# Substitutions in a minibinder against the methyltransferase RsmD

The starting design was a 64-residue minibinder whose three helices were modelled against a largely helical patch of RsmD, the bacterial 16S rRNA (guanine(966)-N(2))-methyltransferase. Every structure and outcome here reflects a computed view of the interface, and none was measured at the bench.

Target sequence: MRIISGEYGGRVLKSPSDQKTRPTSDRLRETLFNILVVRIDENTRFLDLCAGTGAIGIEAISRGAGFATFVDRSRRACALIEKNLDHLQVPENLTEVFCIPAHKFLSKQAAVSWDIIYFDPPYSENYVDVLRSIGAPASVTLSPNGVFIAEHHSKNNLPDLSGEIRRWRLLNQGESSLSFYEKR

Starting binder sequence: NGFGPQGAEATYEFAERVNITPEEEAELMRLLEKYERTGTDESLAELVKQAERIKARDKADRAQ

Here is the predicted structure of the unmutated complex.
Amino acid sequence: MRIISGEYGGRVLKSPSDQKTRPTSDRLRETLFNILVVRIDENTRFLDLCAGTGAIGIEAISRGAGFATFVDRSRRACALIEKNLDHLQVPENLTEVFCIPAHKFLSKQAAVSWDIIYFDPPYSENYVDVLRSIGAPASVTLSPNGVFIAEHHSKNNLPDLSGEIRRWRLLNQGESSLSFYEKR
Amino acid sequence: NGFGPQGAEATYEFAERVNITPEEEAELMRLLEKYERTGTDESLAELVKQAERIKARDKADRAQ
Repeated sequence: MRIISGEYGGRVLKSPSDQKTRPTSDRLRETLFNILVVRIDENTRFLDLCAGTGAIGIEAISRGAGFATFVDRSRRACALIEKNLDHLQVPENLTEVFCIPAHKFLSKQAAVSWDIIYFDPPYSENYVDVLRSIGAPASVTLSPNGVFIAEHHSKNNLPDLSGEIRRWRLLNQGESSLSFYEKR
Repeated sequence: NGFGPQGAEATYEFAERVNITPEEEAELMRLLEKYERTGTDESLAELVKQAERIKARDKADRAQ
């Protein structure tokens, strides 16, 4: 997998040799970050929830995000994210990696906010629990003008509304979909 | 369409952060209107190219 644009554009990321998970396509990542172009600058805090190789969060840093948090429950994935960040020489003060399930991360970090949150769990994960957490009235996890993006199978219809967040765009590309949510 | 209901606010915040020039802003708003009207990948790409030019100019200005 290759970083598309920005400071690390064209750089190749290490990926799992067995390739059991399908990575986000180059086209889908390009369209995602094109949609985000005015939201990313050095003040932007990005959360890559279920980060895998870290491709999405690293792309955000490459395009100018000021800080990226990577969360994955897999020790192997977290080690891979760290290796990719080290290989690219991403400054340590721009990133952090947590090896923890997404729902536990959100509960433990309930007082922290992010401007862009990307959520691409394995198919077995329950999207509704994370949507409910982000949309809860007391939640500050998504900043007031922030955007929450869920990557999901096109046949897995996510709700238009979850508490205080509302889907404003559904982007389909083959069997993959991105759902974009913002606070209502 | 576009950057969503909060997209206008995000665009205003961007313009302020990059100290947008009148010429840059006029072109950005023209391309944004075009993208909102057409919804095509090509119109989005044009809008993105302008936003990236502005970001690069701002970065260069701040390096002085």

On the binder's first helix, Ala10 lay against target Arg39 and Phe14 against Val38, while Arg17 paired with target Asp41. From the second helix, Tyr35 hydrogen-bonded to target Arg169. The third helix covered target Asn34 and Val37, with salt bridges to target Arg27 and Glu42 near its ends.

Each trial made one substitution in the parent, meaning the best design up to that point, and was judged against it.

## 1. Gln6→Asp

Gln6→Asp, early in the first helix, came out far behind in the prediction. Glutamine had hydrogen-bonded to the backbone of target Pro144 and Lys183, and had both rested against Glu182 and bonded to it through its own backbone. The variant could not be placed reliably. Aspartate is shorter and lacks glutamine's side-chain donor, and Glu182 may have repelled its charge.

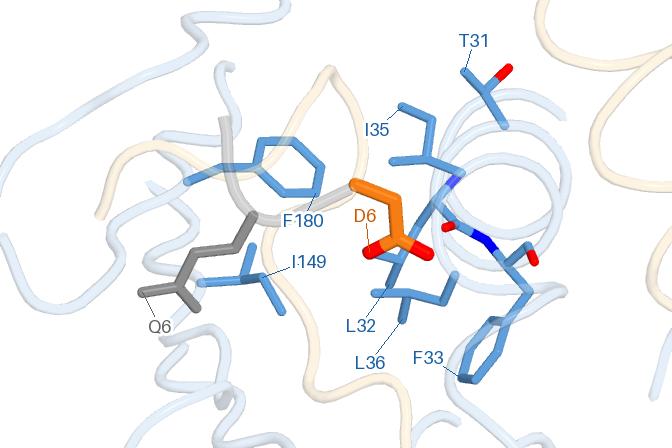
Gln6→Asp, with the variant laid onto the parent's pose, shows the old side chain in gray, the new in orange, and target residues including Thr31, Ile35, Ile149 and Phe180 in blue. Each close-up shows one of several predicted models, with close polar atoms joined by dashes; a bond that most other predictions lack is treated as absent in the text.

## 2. Lys59→Leu

With Lys59→Leu, late in the third helix, the prediction stayed about level and the parent was kept. Lysine had only grazed target Glu7, and leucine found no lasting partner, so there was probably little to lose. Elsewhere, binder Phe3 gained contact with target Val37.

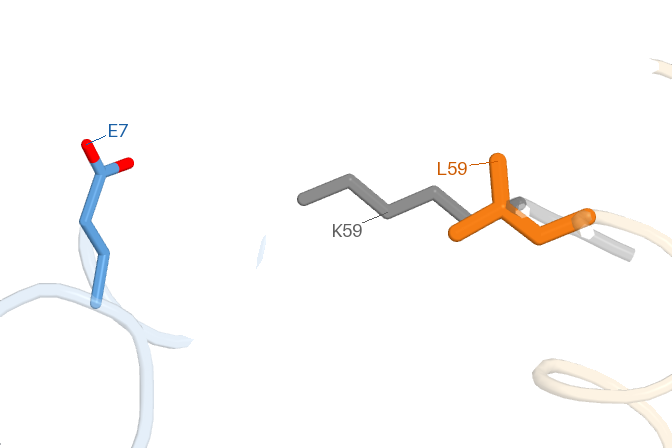
Lys59→Leu is shown with target Glu7.

## 3. Lys59→Arg

Lys59→Arg finished roughly even with the parent and was not carried forward. Arginine preserved the positive charge but formed no stable contact with target Glu7 or anything else on RsmD, and binder Pro5 slipped off target Glu182. Position 59 appeared to matter little.

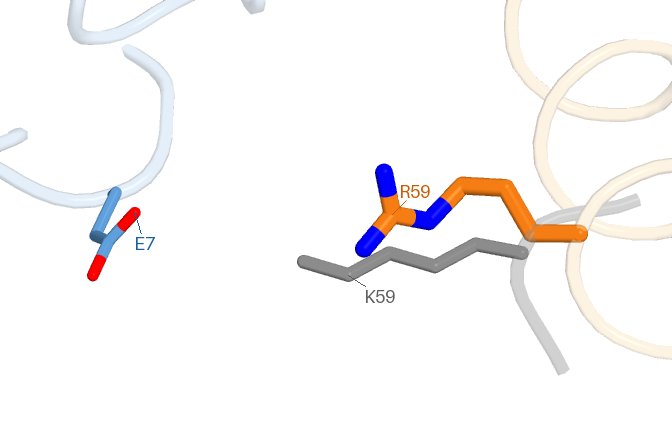
Lys59→Arg appears alongside target Glu7.

## 4. Arg17→Tyr

The first-helix substitution Arg17→Tyr put the design far behind in the prediction. Arginine had lain against target Asp41, formed a salt bridge with it and hydrogen-bonded to the backbone of Val38. With tyrosine, no dependable pose emerged. A neutral, rigid ring cannot reproduce that charge pairing, which may explain the loss.

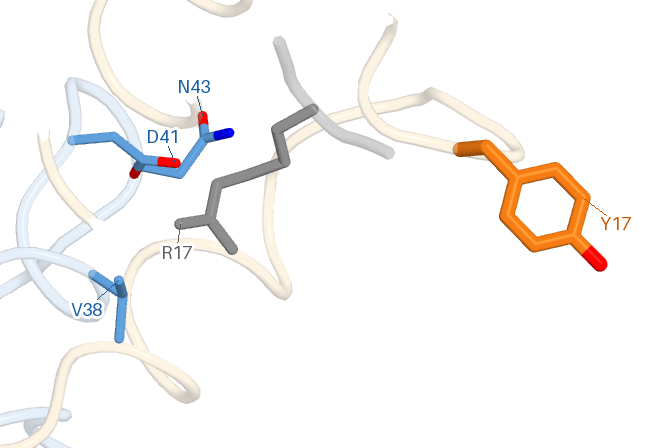
Arg17→Tyr is overlaid on the parent's pose, with target Val38, Asp41 and Asn43.

## 5. Glu9→Arg

Glu9→Arg, also in the first helix, came out ahead in the prediction, and the variant became the parent. Old and new side chains alike merely brushed target Asn145, so the contacts did not explain the gain. Reversing a charge can alter longer-range electrostatics, though that was only a possibility here.

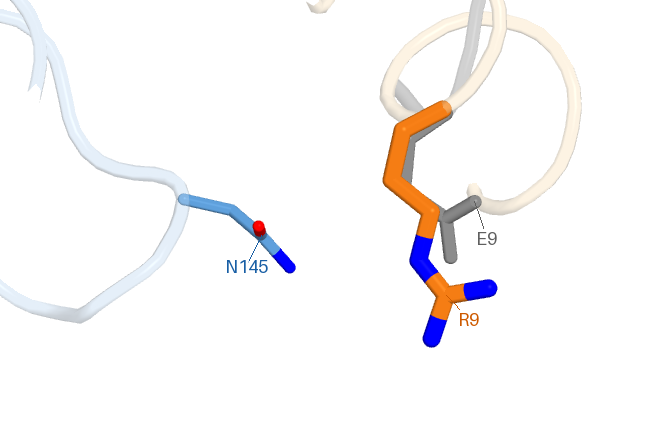
Glu9→Arg is drawn with target Asn145.

## 6. Phe14→Asp

After Phe14→Asp, the design fell far behind its parent. The phenylalanine ring had extended from the first helix to cover target Val38, and the variant had no trustworthy placement. A charged carboxylate is costly to remove from water, and a valine offers nothing in return, so this site probably needed a nonpolar partner.

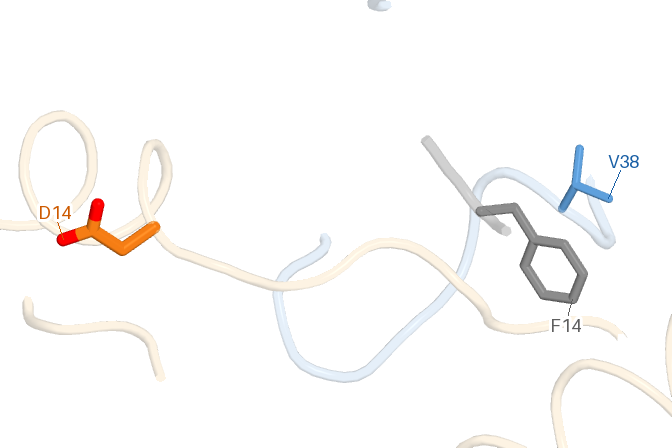
Phe14→Asp is superimposed on the parent's pose beside target Val38.

## 7. Gly4→Val

Gly4→Val, in the loop before the first helix, moved ahead in the prediction and was carried forward with Arg9. Glycine had made glancing contact with target Trp168, whereas valine held no consistent contact, and binder Gln6 stopped resting on target Glu182. No new contact accounted for the improvement, although valine may have made the loop less flexible.

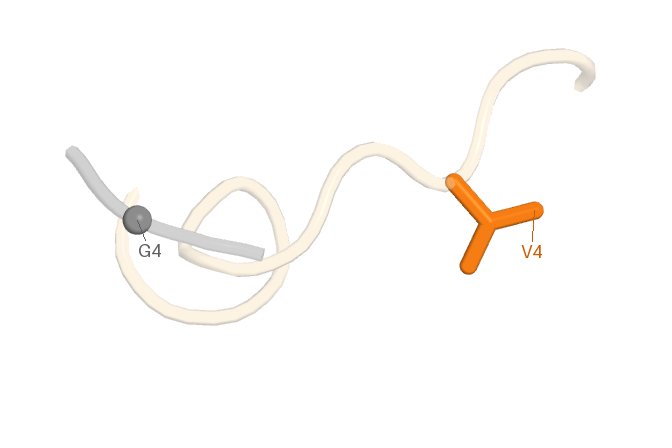
Gly4→Val is shown with the old binder laid onto the new pose and no target residue near enough to draw.

## 8. Val48→Leu

In the third helix, Val48→Leu came out far behind. Valine had nestled against target Asn34 and Val37, but the leucine variant could not be positioned with confidence. Both residues are hydrophobic, which suggested that the longer side chain did not fit the available space.

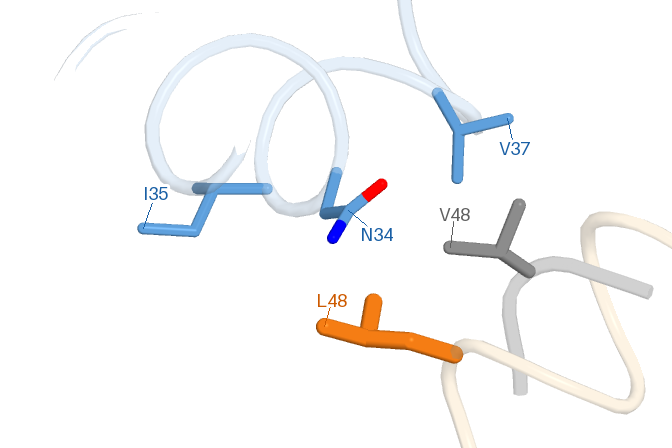
Val48→Leu appears with target Asn34, Ile35 and Val37.

## 9. Glu52→Met

Glu52→Met, one turn further along, landed far behind in the prediction. The parent's glutamate had only skimmed target Val37. Methionine settled against it, and binder Arg17 gained packing with target Asp41, so the contacts left the setback unexplained. The lost negative charge may have mattered more than the added packing.

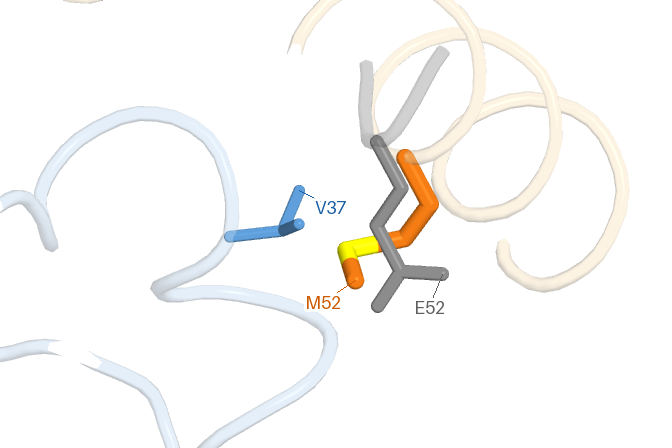
Glu52→Met is shown next to target Val37.

## 10. Val48→Ala

The prediction placed Val48→Ala ahead, and it joined Val4 and Arg9 in the parent. Like valine, alanine reached target Asn34 and Val37. Binder Leu44 gained packing against target Thr31, as did Glu52 against Val37, while binder Glu13 and Lys55 lost theirs against target Asn145 and Val37, respectively. Given the leucine result, a smaller side chain plausibly let the third helix seat more comfortably.

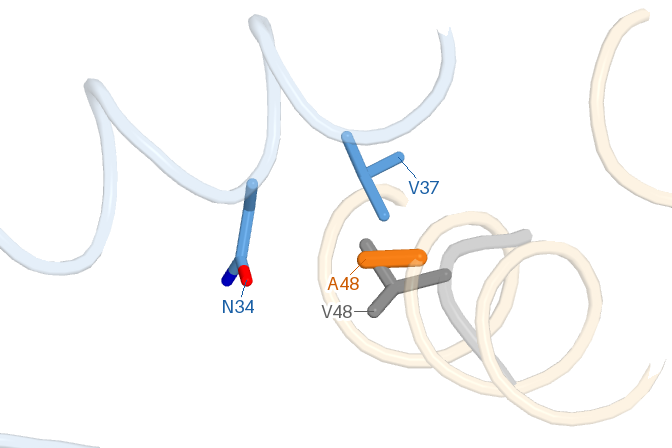
Val48→Ala is drawn with target Asn34 and Val37.

## 11. Ala48→Phe

Ala48→Phe dropped far behind the new parent. The ring still met target Asn34 and Val37, and binder Glu13 regained contact with target Asn145, but the hydrogen bond from binder Tyr35 to target Arg169 disappeared. The variants at position 48 together pointed to a tight space, where extra bulk could disturb contacts elsewhere.

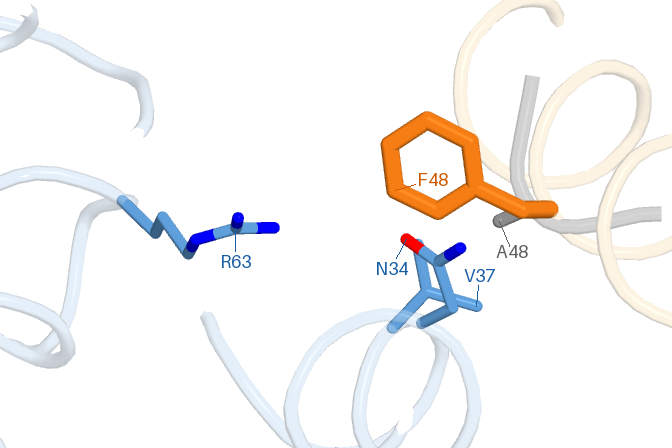
Ala48→Phe is shown with target Asn34, Val37 and Arg63.

## 12. Ala10→Gly

Back in the first helix, Ala10→Gly came out far behind in the prediction. Alanine had leaned on target Arg39, whereas glycine kept no stable contact and the binder adopted a different pose. Removing the methyl group probably cost packing, and glycine's flexibility may also have weakened the helix.

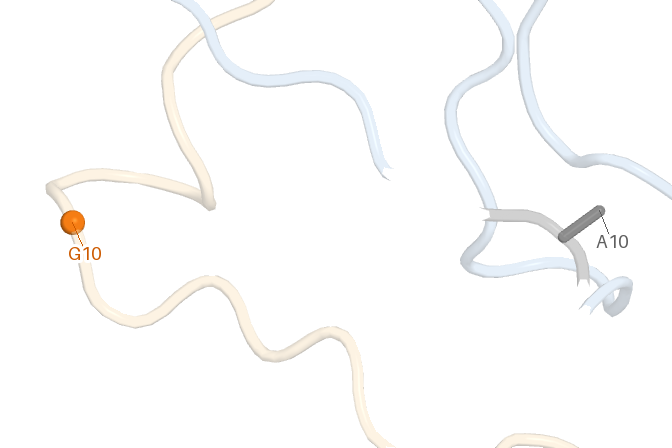
Ala10→Gly is shown with the old binder superimposed on the new pose and no target residue within drawing range.

## 13. Ala10→Leu

Ala10→Leu left the design far behind as well. In place of alanine's contact with target Arg39, leucine only brushed Val38. The pose shifted, and binder Arg17 came to lie against target Arg39. Since both smaller and larger residues fared badly, the gap seemed suited to about a methyl group.

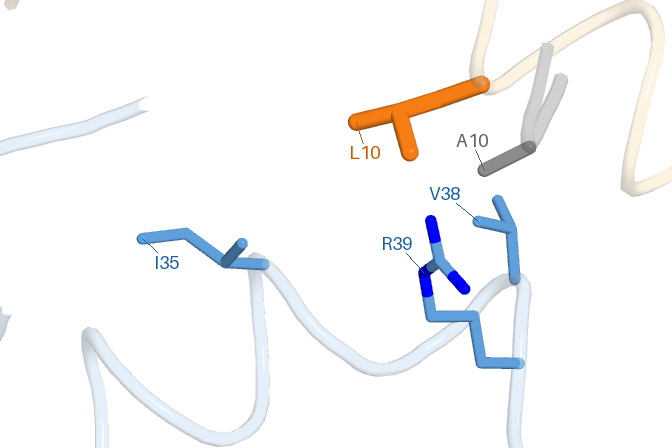
Ala10→Leu is shown with the old binder laid onto the new pose, near target Ile35, Val38 and Arg39.

## 14. Arg37→Glu

Arg37→Glu, in the binder's second helix, made no clear difference to the prediction, and the parent stood. Neither side chain engaged the target consistently, which probably explained why even a charge reversal was tolerated.

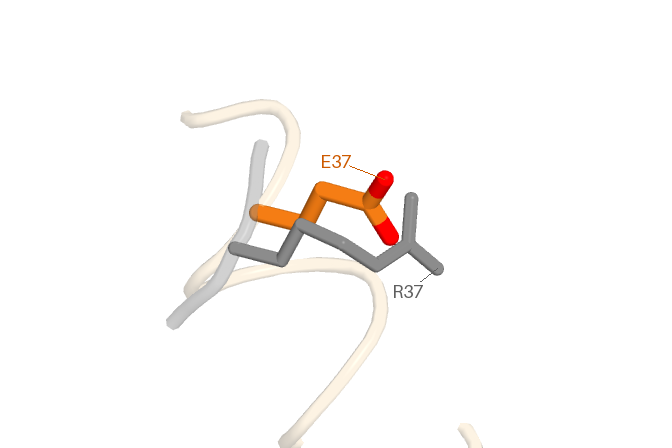
Arg37→Glu is shown with no target residue close enough to include.

## 15. Leu44→Val

The third-helix substitution Leu44→Val roughly tied with the parent and was not kept. Leucine had touched target Thr31, Asn34 and Ile35, and valine retained Asn34 and Ile35. Binder Asp41 picked up packing and a hydrogen bond with target Thr31, while binder Gln6 met target Arg166. These adjustments may have offset the shorter reach.

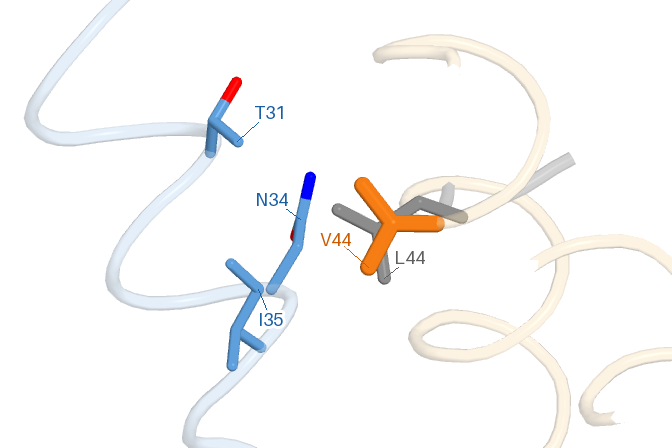
Leu44→Val appears with target Thr31, Asn34 and Ile35.

## 16. Tyr35→Arg

With Tyr35→Arg in the second helix, the variant ended far behind in the prediction. Tyrosine had hydrogen-bonded to target Arg169, and its replacement left the binder without a convincing pose. A tyrosine hydroxyl can accept a hydrogen bond from arginine, whereas another arginine would likely be repelled.

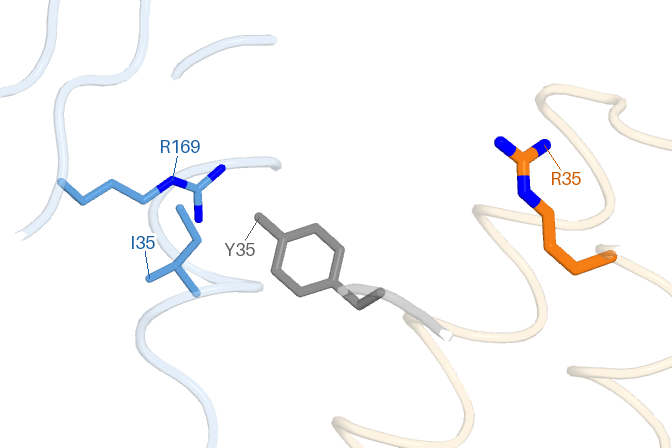
Tyr35→Arg is laid onto the parent's pose, with target Ile35 and Arg169.

## 17. Gly7→Asp

Gly7→Asp, in the first helix, came out far ahead in the prediction and was kept. Glycine had scarcely reached target Trp168, while aspartate formed a salt bridge with Arg169. Binder Gln6 gained a hydrogen bond to target Glu182, binder Glu52 paired with target Arg63, and binder Lys55 bonded to that arginine's backbone. Binder Leu44 lost contact with target Thr31, as did Ala48 with Val37. The new charge pair at position 7 probably helped settle the wider interface.

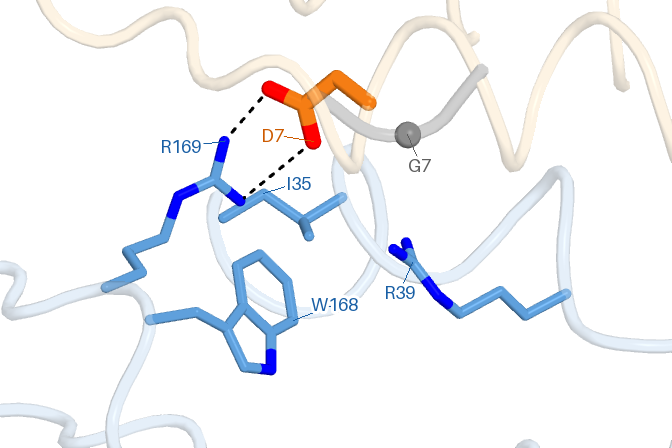
Gly7→Asp is shown with the old binder laid onto the new pose, among target Ile35, Arg39, Trp168 and Arg169.

## The final design

The best design overall combined Gly4→Val, Gly7→Asp, Glu9→Arg and Val48→Ala. It came out far ahead of the start, with a confidently predicted interface.

Final binder sequence: NGFVPQDARATYEFAERVNITPEEEAELMRLLEKYERTGTDESLAELAKQAERIKARDKADRAQ

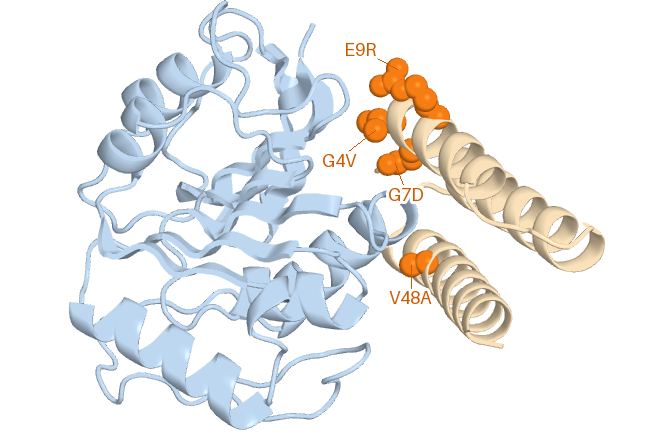
The final complex shows the target in pale blue and the binder in pale orange, with side chains that differ from the start as orange spheres.

## What the predictions favored against RsmD

The predictions favored closely fitted nonpolar side chains over the target's helical surface. In the final model, binder Phe14 covered target Val38, Leu44 met Asn34 and Ile35, and Ala51 met Val37. Alanine did best among the residues tried at binder position 10, against target Arg39, and at position 48, against Asn34. Valine was tolerated at position 44.

Around that core, they favored complementary polar groups. Target Arg169 was best served by an acid at binder position 7 and tyrosine at 35, and target Asp41 by arginine at 17. Binder Gln6 hydrogen-bonded to target Glu182, and binder Glu52 paired with target Arg63. Binder Arg9 and Val4 helped for less clear reasons, although Val4 finally lay against target Trp168. Binder positions 37 and 59 were indifferent to the changes tried.

The changes to avoid in the binder, by these predictions, were extra bulk at 10 or 48, glycine at 10, aspartate at 6 or 14, a positive charge at 35, and trading the charged residue at 17 for tyrosine or at 52 for methionine.